# Variants of an antibody Fv against acyl carrier protein

The starting design is an antibody Fv whose heavy chain (HC) and light chain (LC) loops sit against a mostly helical face of the acyl carrier protein from Corynebacterium. All structures and outcomes here come from computation, not from measurement.

Target sequence: MDFNDKAASENAVKTGAEGPNVFASVAKILQDVGGISAEDVTPESRFTEDLAVSSLNYIELIVNAEDAFGVRIEDADAKDLTTVQDLIDFINTNKAD

Starting design: VH: EVQLVQSGAEVKKPGSSVKVSCKASGGSVRLRIISWVRQAPGQGLEWMGVIVPILDSTNYAQKFQGRVTITADESTSTAYMELSSLRSEDTAVYYCARVDPKYSLFDYWGQGTLVTVSS VL: NFMLTQPHSVSESPGKTVTISCTRSSGSIRRRAVQWYQQRPGSAPTTVIYENNKRPSGVPDRFSGSIDSSSNSASLTISGLKTEDEADYYCQSIDVSIKHFVFGGGTKLTVL

The two are predicted to dock like this:
Amino acid sequence: MDFNDKAASENAVKTGAEGPNVFASVAKILQDVGGISAEDVTPESRFTEDLAVSSLNYIELIVNAEDAFGVRIEDADAKDLTTVQDLIDFINTNKAD
Amino acid sequence: EVQLVQSGAEVKKPGSSVKVSCKASGGSVRLRIISWVRQAPGQGLEWMGVIVPILDSTNYAQKFQGRVTITADESTSTAYMELSSLRSEDTAVYYCARVDPKYSLFDYWGQGTLVTVSS
Amino acid sequence: NFMLTQPHSVSESPGKTVTISCTRSSGSIRRRAVQWYQQRPGSAPTTVIYENNKRPSGVPDRFSGSIDSSSNSASLTISGLKTEDEADYYCQSIDVSIKHFVFGGGTKLTVL
Repeated sequence: MDFNDKAASENAVKTGAEGPNVFASVAKILQDVGGISAEDVTPESRFTEDLAVSSLNYIELIVNAEDAFGVRIEDADAKDLTTVQDLIDFINTNKAD
Repeated sequence: EVQLVQSGAEVKKPGSSVKVSCKASGGSVRLRIISWVRQAPGQGLEWMGVIVPILDSTNYAQKFQGRVTITADESTSTAYMELSSLRSEDTAVYYCARVDPKYSLFDYWGQGTLVTVSS
Repeated sequence: NFMLTQPHSVSESPGKTVTISCTRSSGSIRRRAVQWYQQRPGSAPTTVIYENNKRPSGVPDRFSGSIDSSSNSASLTISGLKTEDEADYYCQSIDVSIKHFVFGGGTKLTVL
């Protein structure tokens, strides 16, 4: 058994991005719909204040995230997702297997 | 199946205002993005503006900024477009359409409302 | 800020093929997908192509769409023209920089 694998698994869980695929996917969607460079996106980035995501682009992001991750994001929940990490956490909590 | 049903044709005098309604029906339609587009006789489609109702957020084409107001009432699944200070060149068919956010596609259109501005 | 430019009119005989162009004035045509709408007289527009080259259910496969980066344009191609194809056709995209929807000026297709 590899102690390096154990450490990597623990780090993945503690980073709040349940694997690089969710964060990378969200960053890719932001680039595709909003023209935001993926290098400018961090988990702490606020959609409105830091990334200047418009209301139209925000709804586009939500719908693309529903599709990419197989989650349902109701309007009430969408209103409360302020940061990239908020969206990642919602996805990881609500995606089906 | 989604239907967008608009209010009936109107005849208006120059300087007045018109308010056109657009009601969604046909099951549990989500109106996440509603846009208004007009078409003067013999002319092309002209985008007027859009509303994202859950965020109470609007964006208008520069040509209409200051004259157009787009609103929505979630409880009745109805959007409205009001155009003020009407002129003869505002004579057109006014369409509402739902925008599918996944594709930025106008996927359902209302039947259109003819507004005639004449003295 | 960009415009989508279409020819004012095109015509062709039944059974033939026509192509309607949609040229983007600035920024890449590939930046956002292009939709195509058909509008018959007295009717609201309906979708014939979305996402550059996809057909909604019910649209015949003789309708196709394509993108050409070298000319910075989208194209709607209608093969096997039928008289019911006579209509106005519009391309549409979105300007992400100002968050505005952009329609082309429209093309009247006449089937002679």

Numbering is sequential along each chain, not an antibody scheme. Binder residues carry HC or LC, and all others belong to the target.

Target L56, I59 and V63 form a hydrophobic patch, covered by HC I33, HC V52, HC I54, HC P101 and LC F101. Around it, the target's acidic groups make salt bridges: E74 and D75 with HC R30, E66 and D75 with HC R32, D67 with HC K102, and E60 with LC R32. Each step is compared with the template, the best design so far.

## Step 1: I to N at HC position 54

HC I54, in CDR-H2, rests against target I59 and D75. With asparagine there, the design is expected to bind about as well as before, and the template stays.

The amide gives up I59 but hydrogen bonds to D75, while HC L55 picks up I59. These gains may offset polar contacts lost at HC R32 and LC K99.

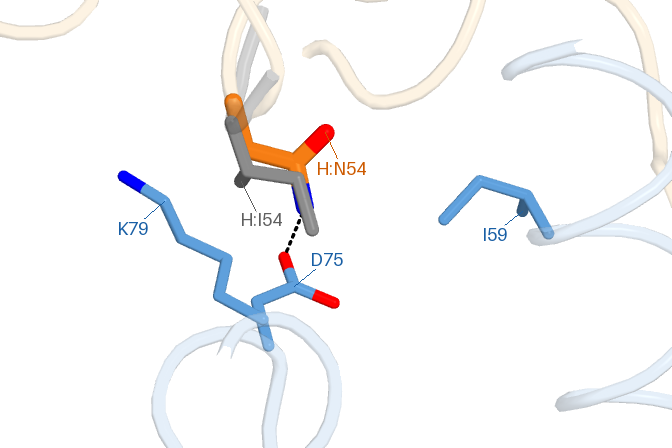
I to N at HC position 54, with the old side chain in gray, the new one in orange, and target I59, D75 and K79 in blue. Only one of the repeated predictions is pictured each time, with dashes for its possible hydrogen bonds; only those that persist from model to model count as bonds in the text.

## Step 2: I to E at HC position 54

Glutamate replaces the same isoleucine beside target I59 and D75. This variant is expected to be a weaker binder and is set aside.

Its placement on the target is uncertain. Repulsion between the new carboxylate and D75 is a plausible cause.

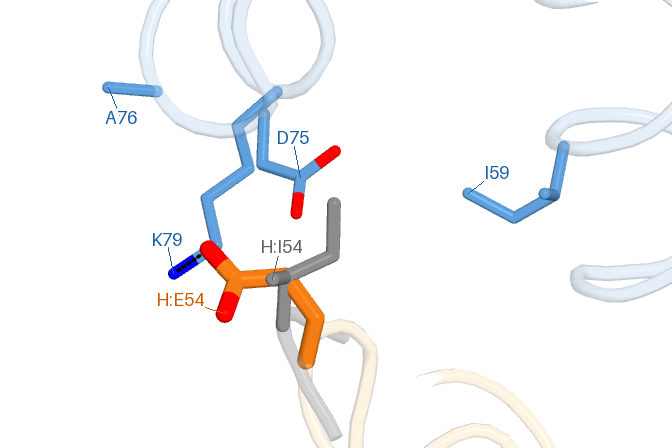
I to E at HC position 54, near target I59, D75, A76 and K79.

## Step 3: K to F at HC position 102

HC K102, in CDR-H3, lies along target V63 and forms a salt bridge with D67. Phenylalanine here is expected to give a weaker binder, so lysine stays.

No reliable pose emerges. An aromatic ring could cover V63, but it cannot pair with the charge on D67, which probably matters more.

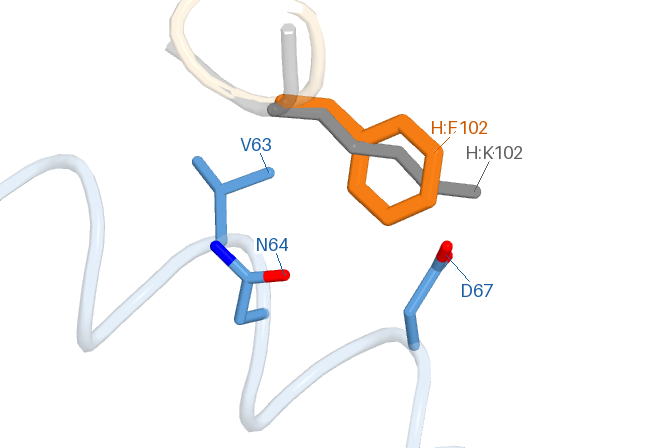
K to F at HC position 102, overlaid on the template's pose, with target V63, N64 and D67.

## Step 4: R to Y at HC position 32

HC R32, in CDR-H1, touches target I59, pairs with E66 and D75, and hydrogen bonds to the I73 backbone. The tyrosine variant is expected to be a much stronger binder and becomes the template.

Tyrosine itself makes no lasting contact. Instead, HC L31 now meets I59 and bonds to D75 through its backbone, and LC R31 bonds to the backbone of target Q31. The benefit probably comes from the loop resettling with a leucine on the hydrophobic patch.

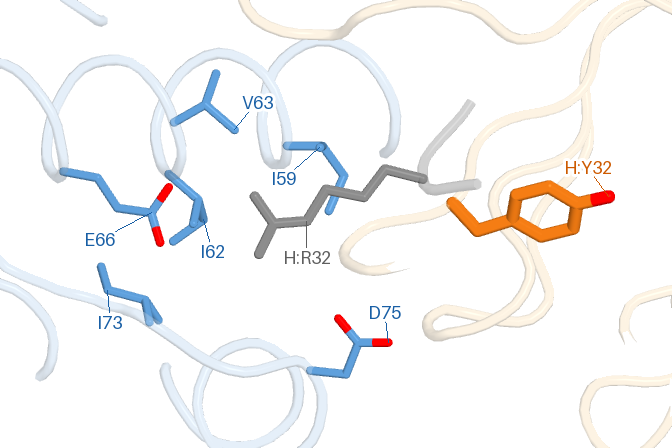
R to Y at HC position 32, with target I59, E66, I73 and D75 among the residues drawn.

## Step 5: L to P at HC position 55

Proline takes the place of HC L55, a CDR-H2 residue touching target S55 and I59. A much weaker binder is expected, and the change is dropped.

The modelled complex is too uncertain to assign contacts. Proline removes leucine's reach and restricts the backbone, so it may also distort the loop.

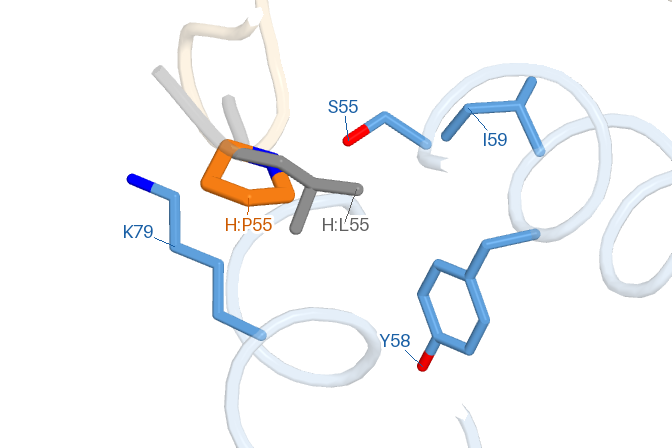
L to P at HC position 55, beside target S55, Y58, I59 and K79.

## Step 6: P to W at HC position 101

HC P101, in CDR-H3, sits on target I59 and V63. Exchanging it for tryptophan is expected to make a much weaker binder, so the template keeps proline.

The variant has no dependable placement. The large indole probably does not fit, and the loop may need proline's rigidity.

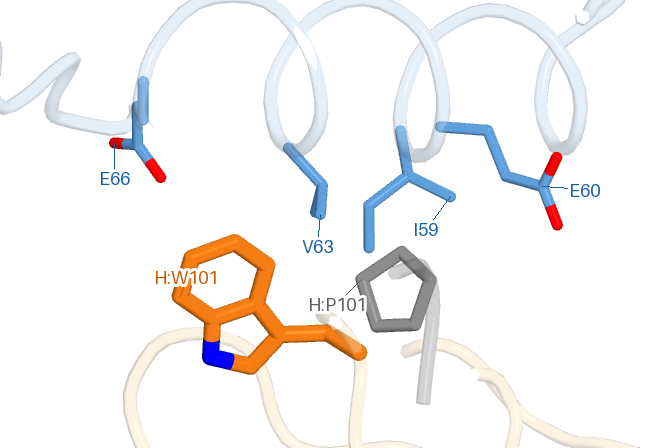
P to W at HC position 101, with target I59, E60, V63 and E66.

## Step 7: K to Q at LC position 99

LC K99, in CDR-L3, leans on target S54. Glutamine is expected to leave the binder about equally strong, and it is not carried forward.

The new amide hydrogen bonds to target N57, while LC R31 and LC R32 lose bonds to the target backbone from Q31 to V33. The gain and losses may roughly cancel.

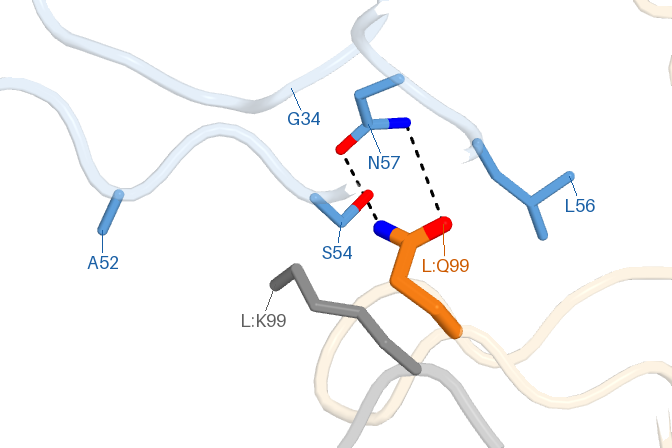
K to Q at LC position 99, near target G34, A52, S54, L56 and N57.

## Step 8: I to V at HC position 54

In this template, HC I54 contacts target I59, D75 and K79. Shortened to valine, it is expected to yield a weaker binder, so isoleucine remains.

Valine keeps D75 and K79 but misses I59. Asparagine also loses I59, at no apparent cost, perhaps because it adds a hydrogen bond that valine's side chain cannot make.

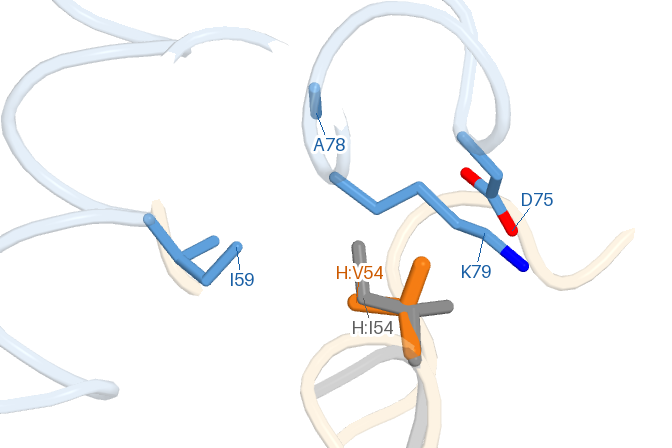
I to V at HC position 54, with target I59, D75, A78 and K79.

## Step 9: I to K at HC position 54

Lysine replaces the isoleucine that touches target I59, D75 and K79. The result is expected to be a much weaker binder and is not kept.

Its contacts cannot be assigned with confidence. Since glutamate also fares poorly, a site flanked by acidic D75 and basic K79 may suit neither charge.

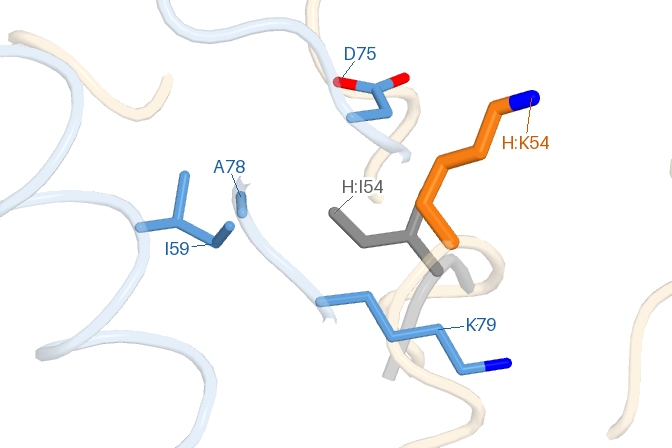
I to K at HC position 54, near target I59, D75, A78 and K79.

## Step 10: T to A at HC position 58

HC T58, in CDR-H2, has no persistent contact with the target. With alanine there, the design is expected to be a stronger binder, and it takes over as the template.

Alanine does not engage the target either. Elsewhere, LC R31 settles against target D32 and HC I54 leaves I59. These shifts do not clearly explain the result, which may be an indirect effect on the loop.

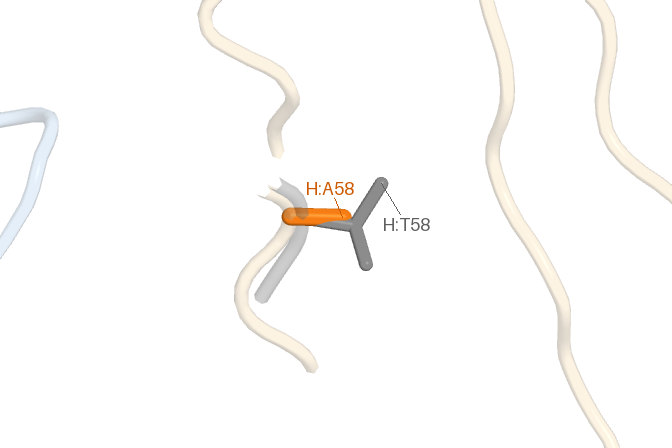
T to A at HC position 58, with no target residue near enough to draw.

## Step 11: V to I at HC position 52

HC V52, in CDR-H2, lies against target S55 and I59, and isoleucine lengthens it by one carbon. The variant is expected to be a much weaker binder, leaving the template unchanged.

Isoleucine also reaches target L56, and HC K102 meets V63. However, HC L31 loses its backbone bond to D75, and LC R31 stops resting on D32. Extra bulk near the center may push other loops out of position.

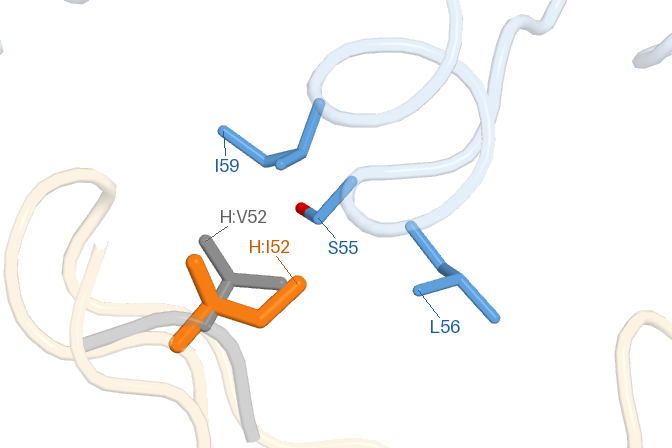
V to I at HC position 52, with target S55, L56 and I59.

## Step 12: K to Y at HC position 102

Tyrosine replaces HC K102, the salt-bridge partner of target D67. The expectation is a much weaker binder, so the change is discarded.

The prediction offers no trustworthy pose. A hydroxyl can donate a hydrogen bond, but apparently that is no substitute for a positive charge.

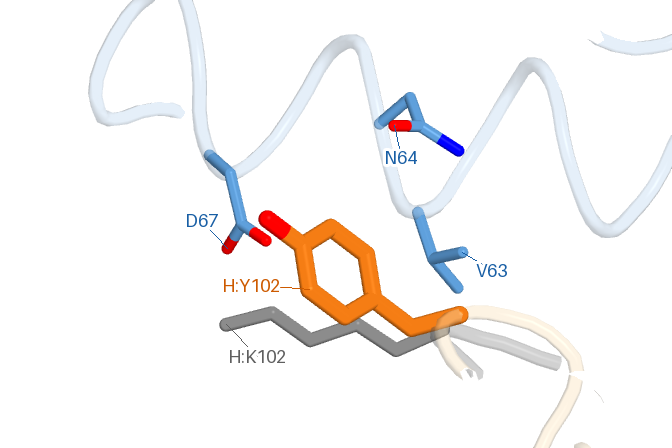
K to Y at HC position 102, overlaid on the template's pose, near target V63, N64 and D67.

## Step 13: K to A at HC position 102

The same lysine, paired with target D67, is cut back to alanine. This too is expected to be a much weaker binder, and lysine stays.

The pose is again uncertain. Small and aromatic replacements all fall short, which points to the missing charge more than to crowding.

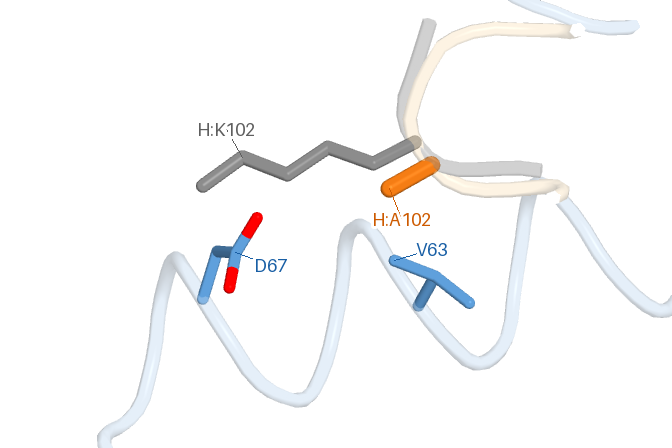
K to A at HC position 102, beside target V63 and D67.

## Step 14: L to T at HC position 55

HC L55 now touches target S55, Y58 and K79. Threonine in its place is expected to produce a weaker binder and is not adopted.

It hydrogen bonds to S55 but reaches neither Y58 nor K79, and LC R31 loses target Q31 and D32. HC I54 regains I59, while HC E74 pairs with K79 but nears the like-charged D75. The new contacts seem not to repay the loss of leucine's larger nonpolar surface.

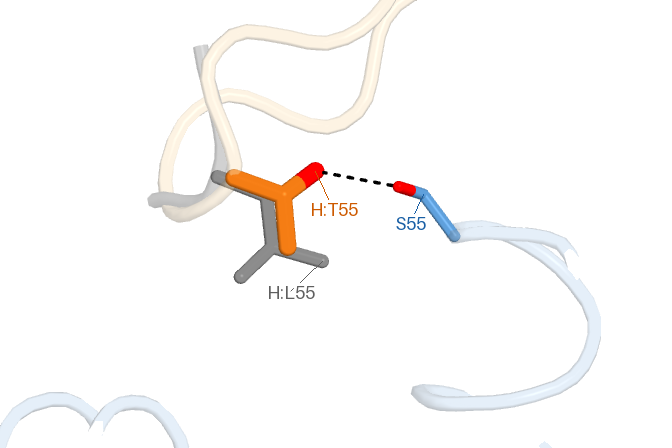
L to T at HC position 55, with the template overlaid on the variant's pose beside target S55.

## Step 15: R to N at HC position 30

HC R30, in CDR-H1, now pairs with target E66, bonds to the I73 backbone and lies against the like-charged R72. With asparagine, the design is expected to be a much weaker binder, so arginine is retained.

Asparagine finds no stable partner. HC K102 gains V63, but HC L31 loses its I59 contact and D75 bond, and LC V96 leaves target G34. The long, charged arginine likely anchors CDR-H1.

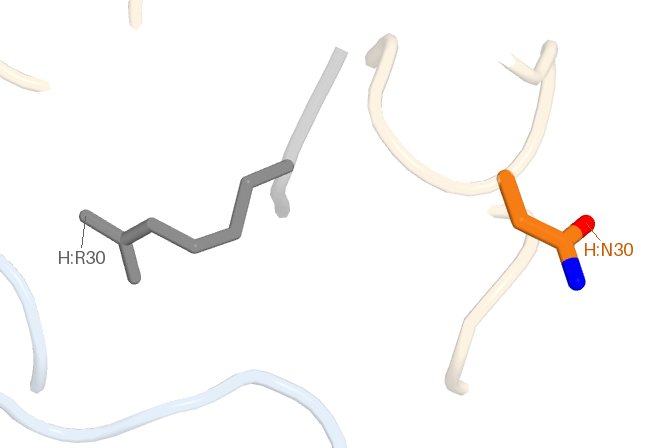
R to N at HC position 30, with the template overlaid on the variant's pose and no target residue in drawing range.

## Step 16: L to R at HC position 31

HC L31, in CDR-H1, touches target I59 and D75, and its backbone bonds to D75. An arginine here is expected to make the binder weaker, and the template stands.

It pairs with E66 and D75 and bonds to the I73 backbone, much as HC R32 does at the start. Other HC residues gain contact with the patch, while LC V96 loses G34. Leucine on I59 may be worth more than salt bridges that must compete with water.

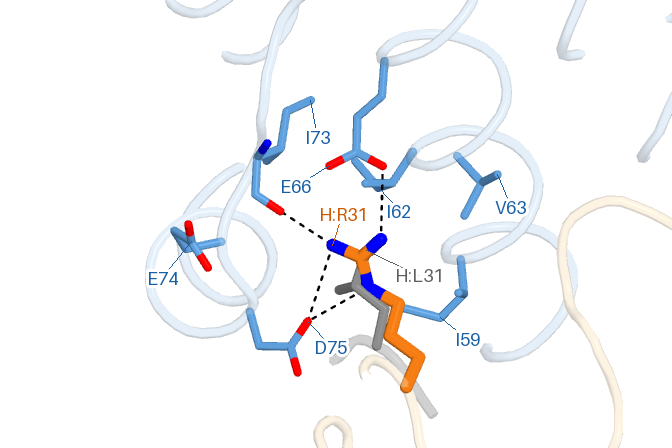
L to R at HC position 31, with target I59, E66, I73 and D75 among the residues shown.

## Step 17: I to A at HC position 33

HC I33, in CDR-H1, presses on target L56 and I59. Trimming it to alanine is expected to give a stronger binder, which becomes the template.

Alanine only grazes those residues, but HC L31 now reaches target I62 and HC P101 meets E60. HC L31 loses its backbone bond to D75, and LC K99 its packing against N57. The smaller side chain may let neighboring residues seat more closely.

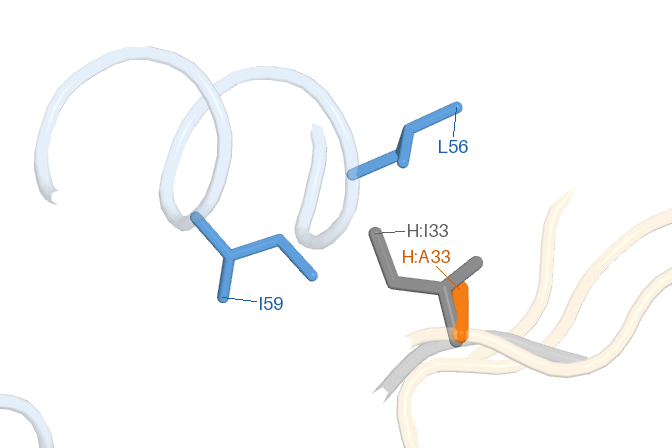
I to A at HC position 33, with the template overlaid on the variant's pose near target L56 and I59.

## The resulting design

The best design carries R to Y at HC position 32, I to A at HC position 33 and T to A at HC position 58. It is expected to be a much stronger binder than the start, and its interface is predicted with confidence.

Final sequence: VH: EVQLVQSGAEVKKPGSSVKVSCKASGGSVRLYAISWVRQAPGQGLEWMGVIVPILDSANYAQKFQGRVTITADESTSTAYMELSSLRSEDTAVYYCARVDPKYSLFDYWGQGTLVTVSS VL: NFMLTQPHSVSESPGKTVTISCTRSSGSIRRRAVQWYQQRPGSAPTTVIYENNKRPSGVPDRFSGSIDSSSNSASLTISGLKTEDEADYYCQSIDVSIKHFVFGGGTKLTVL

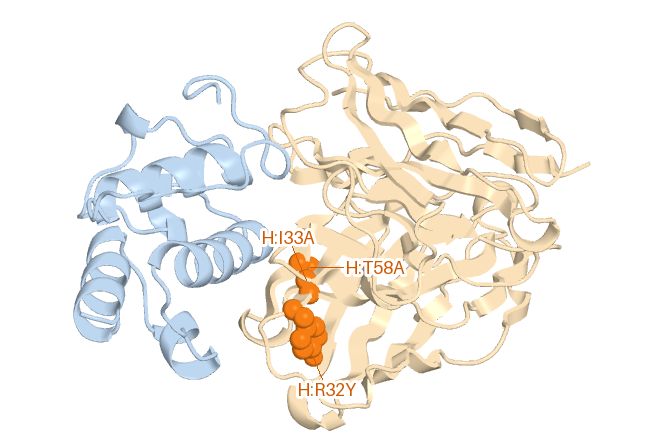
The whole complex, with the target in pale blue, the binder in pale orange and the changed side chains as orange spheres.

## What this target wants from a binder

The predictions favor a closely fitted nonpolar center, with HC L31, HC V52, HC P101 and LC F101 covering target L56, I59, I62 and V63. Beside it, they prefer leucine at HC position 55 and isoleucine at HC position 54, where asparagine is comparable in the starting design.

At the acidic rim, they favor positive side chains: HC R30 for E66 and HC K102 for D67. LC R32 and HC S104 also hold E60, and LC R31 bonds to the backbone of target Q31 and D32, though none of these binder residues is varied. Tyrosine at HC position 32 and alanine at HC positions 33 and 58 are preferred despite little direct contact, probably for how they let the loops sit.

The predictions disfavor extra bulk at HC positions 52 and 101, valine or either charge at HC position 54, proline or threonine at HC position 55, and loss of the charge at HC positions 30 and 102. They also disfavor arginine at HC positions 31 and 32, even though it forms salt bridges there.